User: A tyrosine sits on a strand at this site, near a methionine and an arginine. The target is a RanBP2-type domain-containing protein from the Fusarium oxysporum species complex, and the design is a 94-residue minibinder.

Target: MPFNTLTPVVRGDHTHWRCCKLINGNICDTKNPMTDKTCSVCGIDRGIRSVALASNEDMLGVLASVDSEGREMWYYSITTNGTS

Starting binder: SKSEEEEEEYERFVIIMADLLFIVDEVAKSGKLDESIKKKIRRKLEELKELIEMFRDEIKEWLEYLKVMMKKFGIKKEIIKEILELFKEILKEN

The predicted pose of the binder on its target:
């Protein structure tokens, strides 16, 4: 059985990230391309707990940590790995 | 000012949070909450409970986020209530 993976390598199908900032009970929910480090609506930088998305908005994983060199470590779910 | 231990524990917290979110996504897609899924949720909540002293405010914020996401994913109100009761049951201290 495969395990979920924690990796600095961005999956090829990981094209977007969802801003999940919670403001007064509302999720920002803005889909941003991975080429943008900052959410286009709320202005926060991509950070821990951001959700990894495929272009079809399938949830792929979560940004789990950023190491001391600034590398983003993504925790990808194998159960949502149907497009690879 | 966080210790190396706290940074490792925070990563563990985020992974537990992610696993619960993946389980909620599974519930949304299937439309049901069977005993197999409940067991997965319970196991993850027991792991989260180990972190409650260190990350109480973060856990509260994440649970509110998860509640919002369950509604957004279209999970039936009765199922959401069951899941929230599991959260209360397991994360409550006696």
């Amino acid at each position: 059985m495969p395990f979920n993976t924690l990796t600095p390598v961005v999956r090829g199908d990981h094209t977007h990230w969802r801003c999940c900032k919670l403001i007064n009970g509302n999720i920002c929910d803005t889909k941003n391309p991975m080429t943008d480090k900052t959410c286009s609506v709320c202005g926060i930088d991509r950070g821990i707990r951001s959700v990894a998305l495929a272009s079809n908005e399938d949830m792929l994983g979560v940004l789990a940590s950023v190491d001391s060199e600034g590398r983003e470590m993504w925790y990808y779910s194998i159960t949502t790995n149907g497009t690879s | 000012s966080k210790s190396e231990e706290e940074e490792e524990e925070y990563e563990r917290f985020v992974i537990i949070m992610a696993d619960l979110l993946f389980i909620v996504d599974e519930v949304a897609k299937s439309g049901k909450l069977d005993e197999s899924i409940k067991k997965k949720i319970r196991r993850k909540l027991e792991e989260l409970k180990e972190l409650i002293e260190m990350f109480r405010d973060e856990i509260k914020e994440w649970l509110e986020y998860l509640k919002v996401m369950m509604k957004k994913f279209g999970i039936k109100k009765e199922i959401i209530k069951e899941i929230l009761e599991l959260f209360k049951e397991i994360l409550k201290e006696n």

How do they meet?

Model: All structures and outcomes here are computed, not measured. The binder's first helix crosses that tyrosine, target Tyr75, and runs from target Ile48 to Met59. Its second helix meets target Cys20, Ile27, Asp29 and Arg49. Each binder mutant is compared with the parent sequence, meaning the best design so far.

User: What does L21Y+F22Y do? Both original residues touch target Met59, and binder Phe22 also meets target Gly61, Tyr75 and Ser77.

Model: Predicted affinity is much lower. The binder shifts, and its Tyr21 only grazes the target. Its Tyr22 hydrogen-bonds to the target's backbone and Ser77 but leaves Tyr75, suggesting that the new bonds cannot repay the lost packing.

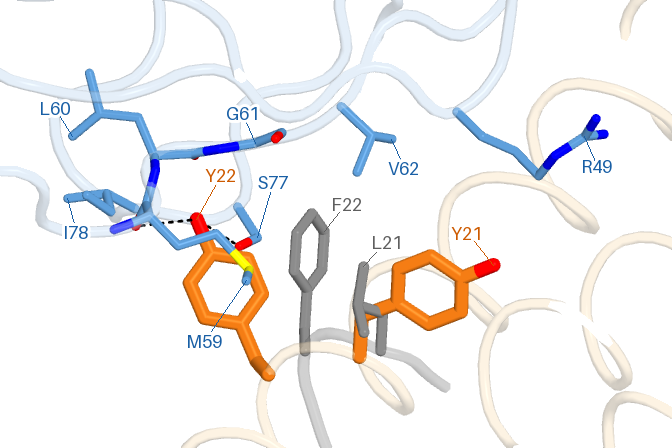
L21Y+F22Y near target Arg49, Met59 and Ser77, with old side chains gray, new ones orange and target residues blue. The close-ups each come from a single predicted structure, whose polar contacts are dashed; a bond that most other predictions lack is treated as absent in the text.

User: And D19K+F22Y? Binder Asp19 hydrogen-bonds to target Asn4 and Tyr75, beside the same phenylalanine patch.

Model: This mutant ranks far worse. Binder Lys19 makes neither bond, and binder Tyr22 again trades target Tyr75 for backbone hydrogen bonds. Loosening both holds on that ring is a likely cause.

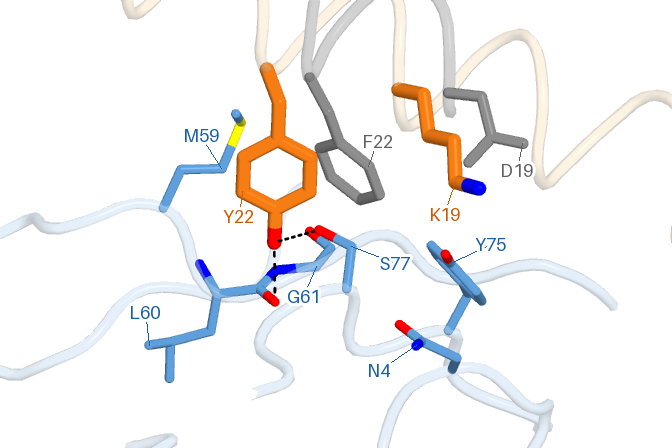
D19K+F22Y beside target Asn4, Gly61 and Tyr75.

User: What about V14T+D34S? Binder Val14 rests against target Ile48, Arg49 and Ala64, while binder Asp34, in a loop, has no lasting contact.

Model: The pair is expected to reduce affinity. Binder Thr14 loses target Arg49, and the serine finds no partner. A hydroxyl may suit this largely nonpolar spot less than a methyl, though the loop substitution could contribute.

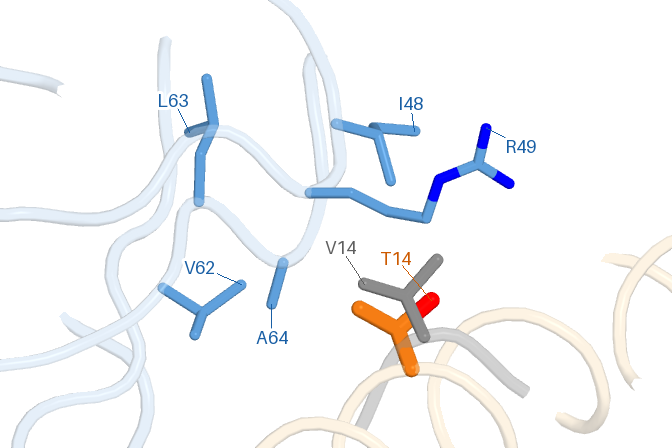
V14T among target Ile48, Arg49 and Ala64.

User: How does M17R+A18W fare? Binder Met17 touches target Arg49, and binder Ala18 touches target Val62 and Tyr75.

Model: It is strongly disfavored by the calculation, and no reliable binding arrangement emerges. Tryptophan may overfill the alanine's space, or the new arginine may repel target Arg49, but there are no contacts to confirm either.

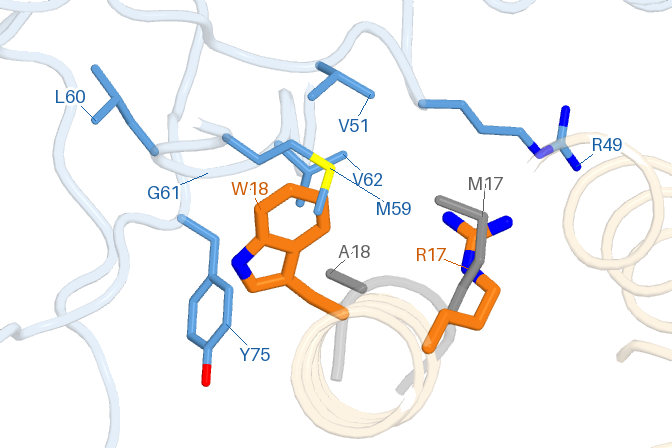
M17R+A18W with target Arg49, Val62 and Tyr75.

User: Consider D19N+Y65F+V68F. The aspartate bonds to target Asn4 and Tyr75, the tyrosine lies against target Cys20 and Ile27, and the valine shares Ile27.

Model: This is expected to enhance affinity, and it becomes the parent sequence. In a shifted pose, binder Asn19 keeps the bond to target Tyr75. Binder Phe65 meets target Cys20, Arg49 and Val51, while binder Phe68 covers target Ile27 and Asp29. Broader hydrophobic packing may explain the gain, but no substitution can be credited alone.

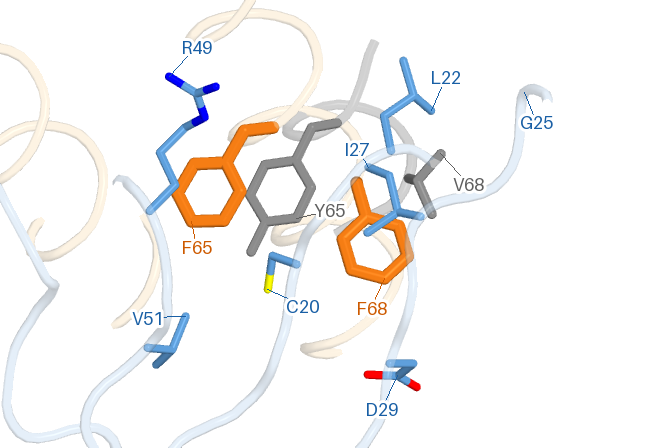
Y65F+V68F near target Cys20, Ile27, Asp29 and Val51.

User: From that parent sequence, what about V14A+F22Y+F73N? Binder Val14 touches target Ala64, binder Phe22 spans target Met59, Gly61 and Tyr75 through Ser77, and binder Phe73 touches target Met59.

Model: It ranks far worse. The alanine keeps its contact and the tyrosine bonds to the backbone of target Tyr75, but leaves target Tyr76. Binder Asn73 no longer reaches target Met59, so reduced hydrophobic cover may be responsible.

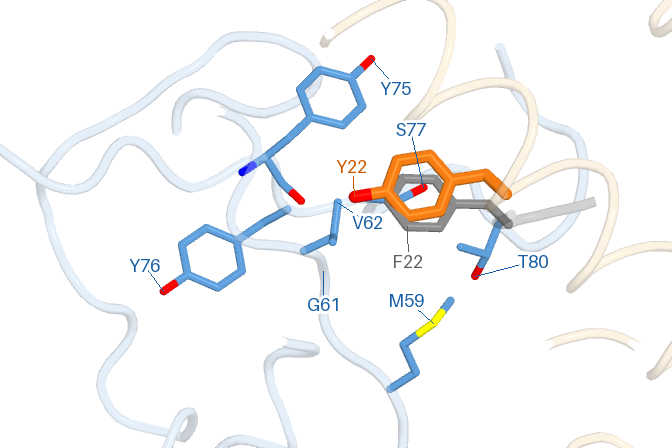
F22Y with target Met59, Tyr75 and Tyr76.

User: And N19V+W62E+K72R? The asparagine bonds to target Tyr75, and the tryptophan touches target Ile48, Arg49 and Val62. The lysine pairs with target Asp29, close to the like charge of target Arg18.

Model: Predicted affinity is far lower, and the binder cannot be placed with confidence. Removing a hydrogen-bonding group and a large aromatic surface together is plausibly too costly.

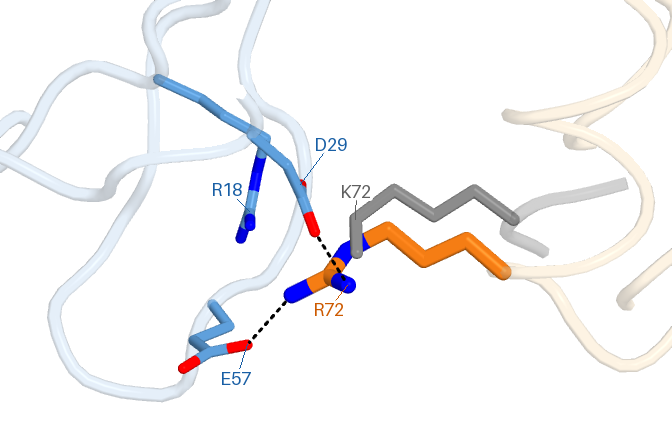
K72R beside target Arg18, Asp29 and Glu57.

User: What happens with E11W+F22S? Binder Glu11 only brushes target Leu6, while binder Phe22 sits between target Met59 and Tyr75.

Model: The combination is computed to be highly unfavorable. Binder Trp11 gains target Leu6, Ala64, Ser65 and Met73, but binder Ser22 scarcely reaches target Met59. Added packing elsewhere apparently cannot replace the phenyl ring.

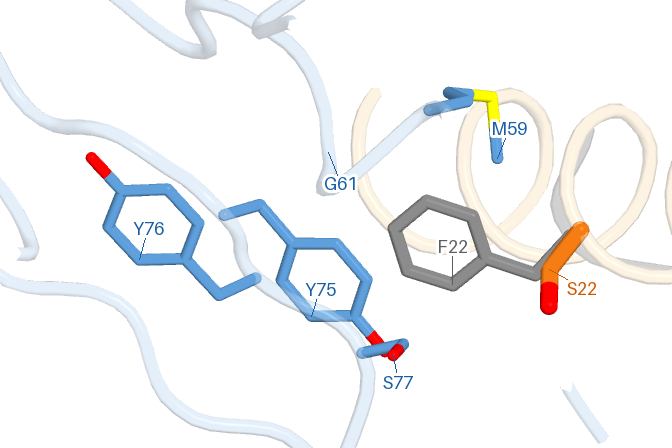
F22S among target Met59, Gly61 and Tyr75.

User: How about F22L+W62N? This replaces the same phenylalanine and the tryptophan lying on target Ile48, Arg49 and Val62.

Model: The calculation strongly disfavors it. Leucine retains target Met59, Tyr75 and Ser77 but misses Gly61 and Tyr76, and asparagine just skims target Arg49. The smaller side chains probably bury too little surface.

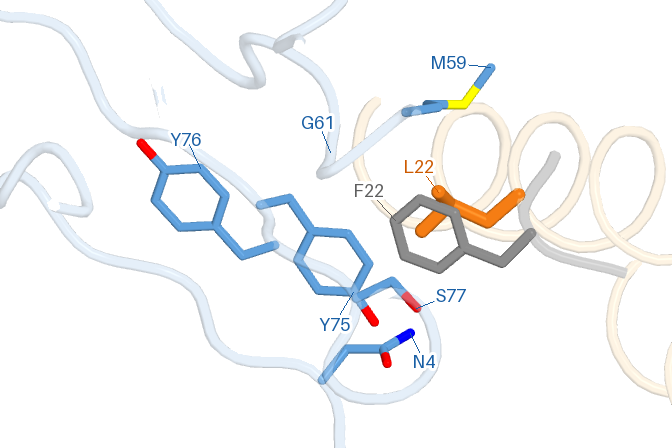
F22L with target Met59, Gly61 and Tyr76.

User: What of Y10L+L21I+M69F? Binder Tyr10 bonds to the backbone of target Ala64. The original leucine touches target Met59 and Val62, and the methionine grazes target Cys20 and Val51.

Model: This mutant ranks worse. Binder Leu10 swaps the bond for contact with target Ile48, the isoleucine loses target Val62, and the phenylalanine settles on target Val51. With gains and losses elsewhere too, the contacts offer no clear explanation.

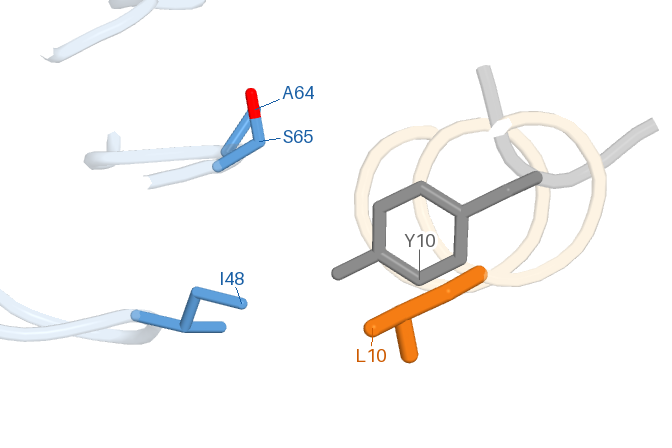
Y10L near target Ile48, Ala64 and Ser65.

User: And E9L+L21D+K72R? Binder Glu9 has no stable partner, binder Leu21 touches target Met59 and Val62, and binder Lys72 meets target Arg18 and Asp29.

Model: These are expected to reduce affinity sharply. The pose moves, binder Asp21 forms a salt bridge with target Arg49, and binder Arg72 keeps the one with target Asp29. Binder Leu9 makes no steady contact. The new charge pair may be poor compensation for lost nonpolar packing.

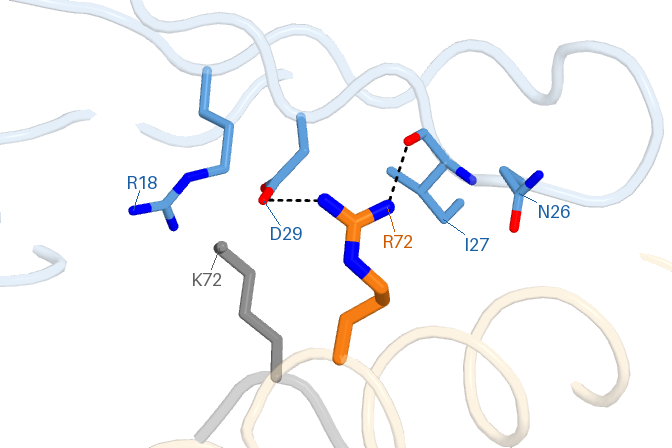
K72R near target Arg18, Ile27 and Asp29.

User: What does A18L+D25I+F65D do? The alanine touches target Tyr75, the aspartate target Met59, and the phenylalanine target Cys20, Arg49 and Val51.

Model: It ranks far worse, without a trustworthy pose. Crowding at binder position 18 and burying a charge at 65 are both possible reasons.

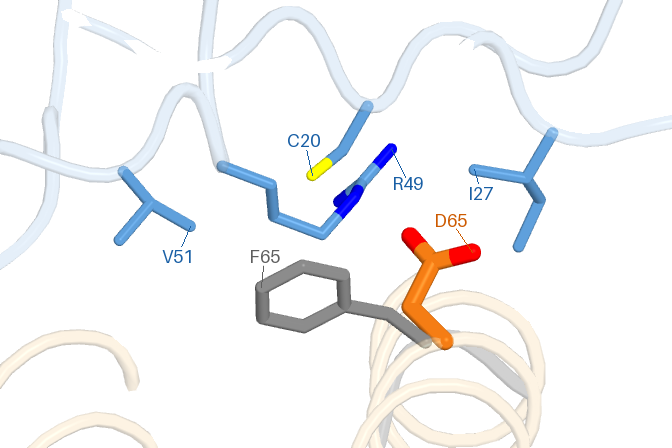
F65D laid onto the parent sequence's pose, with target Cys20, Arg49 and Val51.

User: How does A18P+F22Y+F65I compare? Binder Ala18 and Phe22 both touch target Tyr75, and binder Phe65 occupies the patch around target Val51.

Model: Predicted affinity is much lower, and the binder's placement is uncertain. Proline lacks the backbone hydrogen that a helix relies on and may distort the first helix, although both aromatic positions also change.

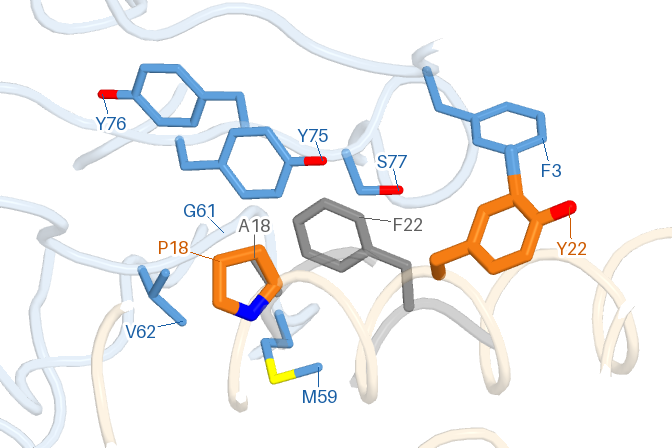
A18P+F22Y with target Met59, Val62 and Tyr75.

User: And F22N+D25L? Both original residues touch target Met59, with the ring extending across to target Tyr75 and Ser77.

Model: The pair is computed to be very unfavorable. Binder Leu25 preserves its contact, but binder Asn22 holds only target Ser77. Losing the ring again looks like the larger problem.

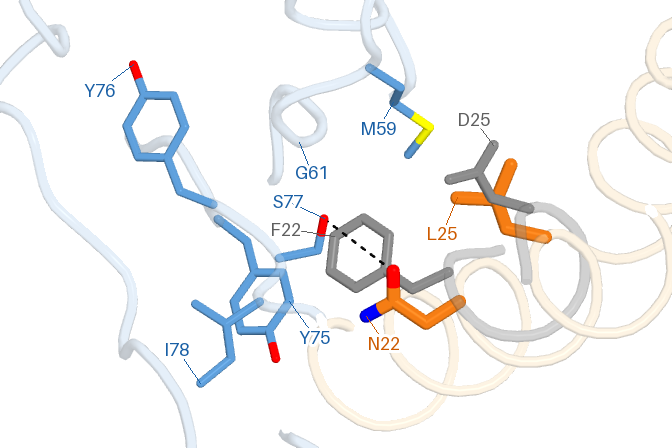
F22N+D25L beside target Met59, Tyr75 and Ser77.

User: What about I15V+E61W? Binder Ile15 touches target Leu6 and Tyr75, and binder Glu61 forms a salt bridge with target Arg49.

Model: It is heavily disfavored by the calculation. Valine loses target Leu6, while tryptophan lies against target Cys20, Leu22 and Arg49 as the binder shifts. The missing salt bridge and disturbed neighboring contacts may outweigh that packing.

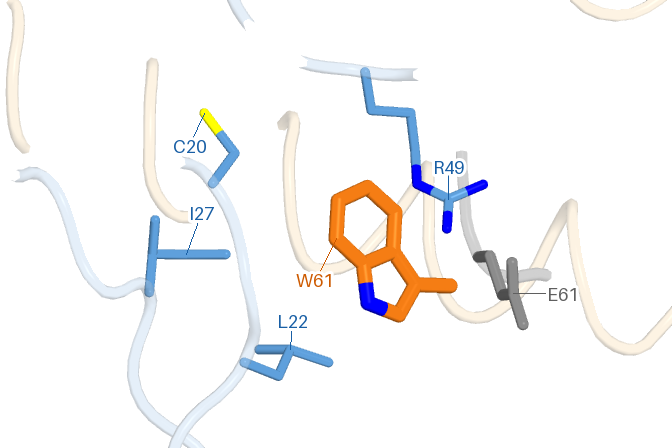
E61W among target Cys20, Leu22 and Arg49.

User: How does Y10F+K29P fare? Binder Tyr10 bonds to the backbone of target Ala64, and binder Lys29 has no persistent contact.

Model: Predicted affinity is higher, making this the new parent sequence. Binder Phe10 rests on target Ile48, and binder Pro29 still has no steady partner. Elsewhere, binder Asn19 and Phe22 gain target Asn4, though a few other contacts lapse. The ring may seat better without its hydroxyl, or proline may act indirectly by reshaping the helix.

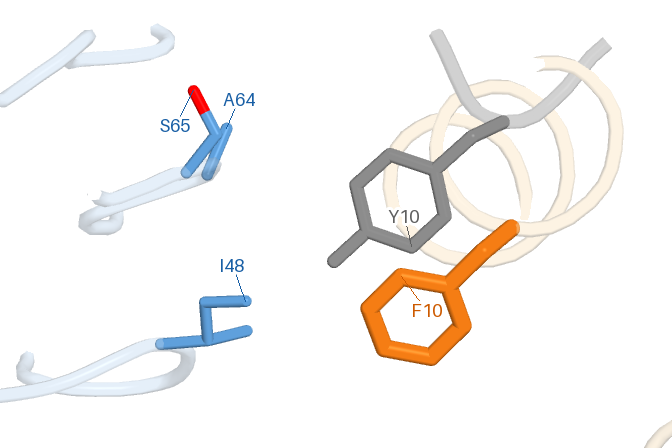
Y10F near target Ile48, Ala64 and Ser65.

User: And I15M+W62E+F68W? The isoleucine touches target Tyr75, the tryptophan target Arg49, and the phenylalanine target Ile27 and Asp29.

Model: This mutant ranks far worse. Methionine keeps target Tyr75, glutamate pairs with target Arg49, and binder Trp68 adds target Arg18. Those contacts do not explain the drop; perhaps binder Trp62 also supports the binder's own fold.

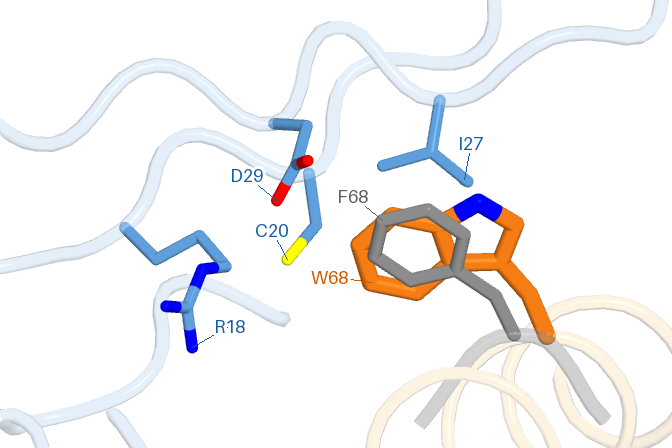
F68W with target Arg18, Ile27 and Asp29.

User: Which design ranks best overall?

Model: The one carrying Y10F+D19N+K29P+Y65F+V68F, which ranks far better than the start and has a confidently predicted interface.

Its sequence: SKSEEEEEEFERFVIIMANLLFIVDEVAPSGKLDESIKKKIRRKLEELKELIEMFRDEIKEWLEFLKFMMKKFGIKKEIIKEILELFKEILKEN

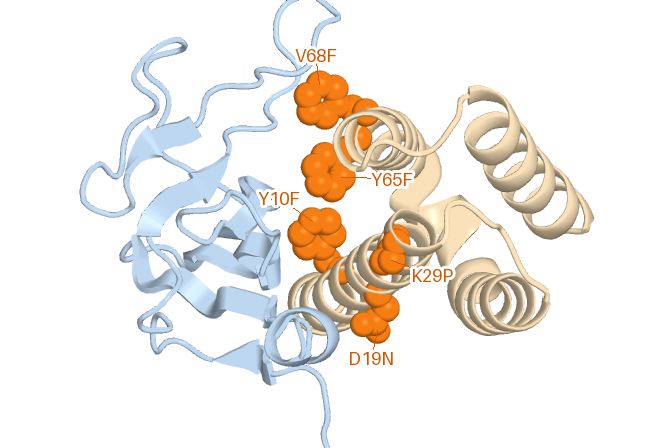
The final complex, with the target pale blue, the binder pale orange and side chains that differ from the start as orange spheres.

User: What does this target want from a binder?

Model: Every mutant combines substitutions, so individual preferences are inferences. On the binder's first helix, the predictions favor Phe22 between target Met59 and Tyr75. Every mutant replacing it ranks far worse, even with tyrosine. They also favor a small Ala18, a hydrogen-bonding Asn19 facing target Asn4 and Tyr75, and nonpolar side chains at binder positions 10, 14, 15 and 21.

On the second helix, they favor phenylalanines at binder positions 65, 68 and 73, against target Val51, Ile27 and Met59 respectively. Binder Glu61 and Trp62 give target Arg49 both a countercharge and an aromatic face, while binder Lys72 pairs with target Asp29. The predictions argue against bulk or proline at binder position 18, and against trading hydrophobic packing for extra hydrogen bonds or salt bridges.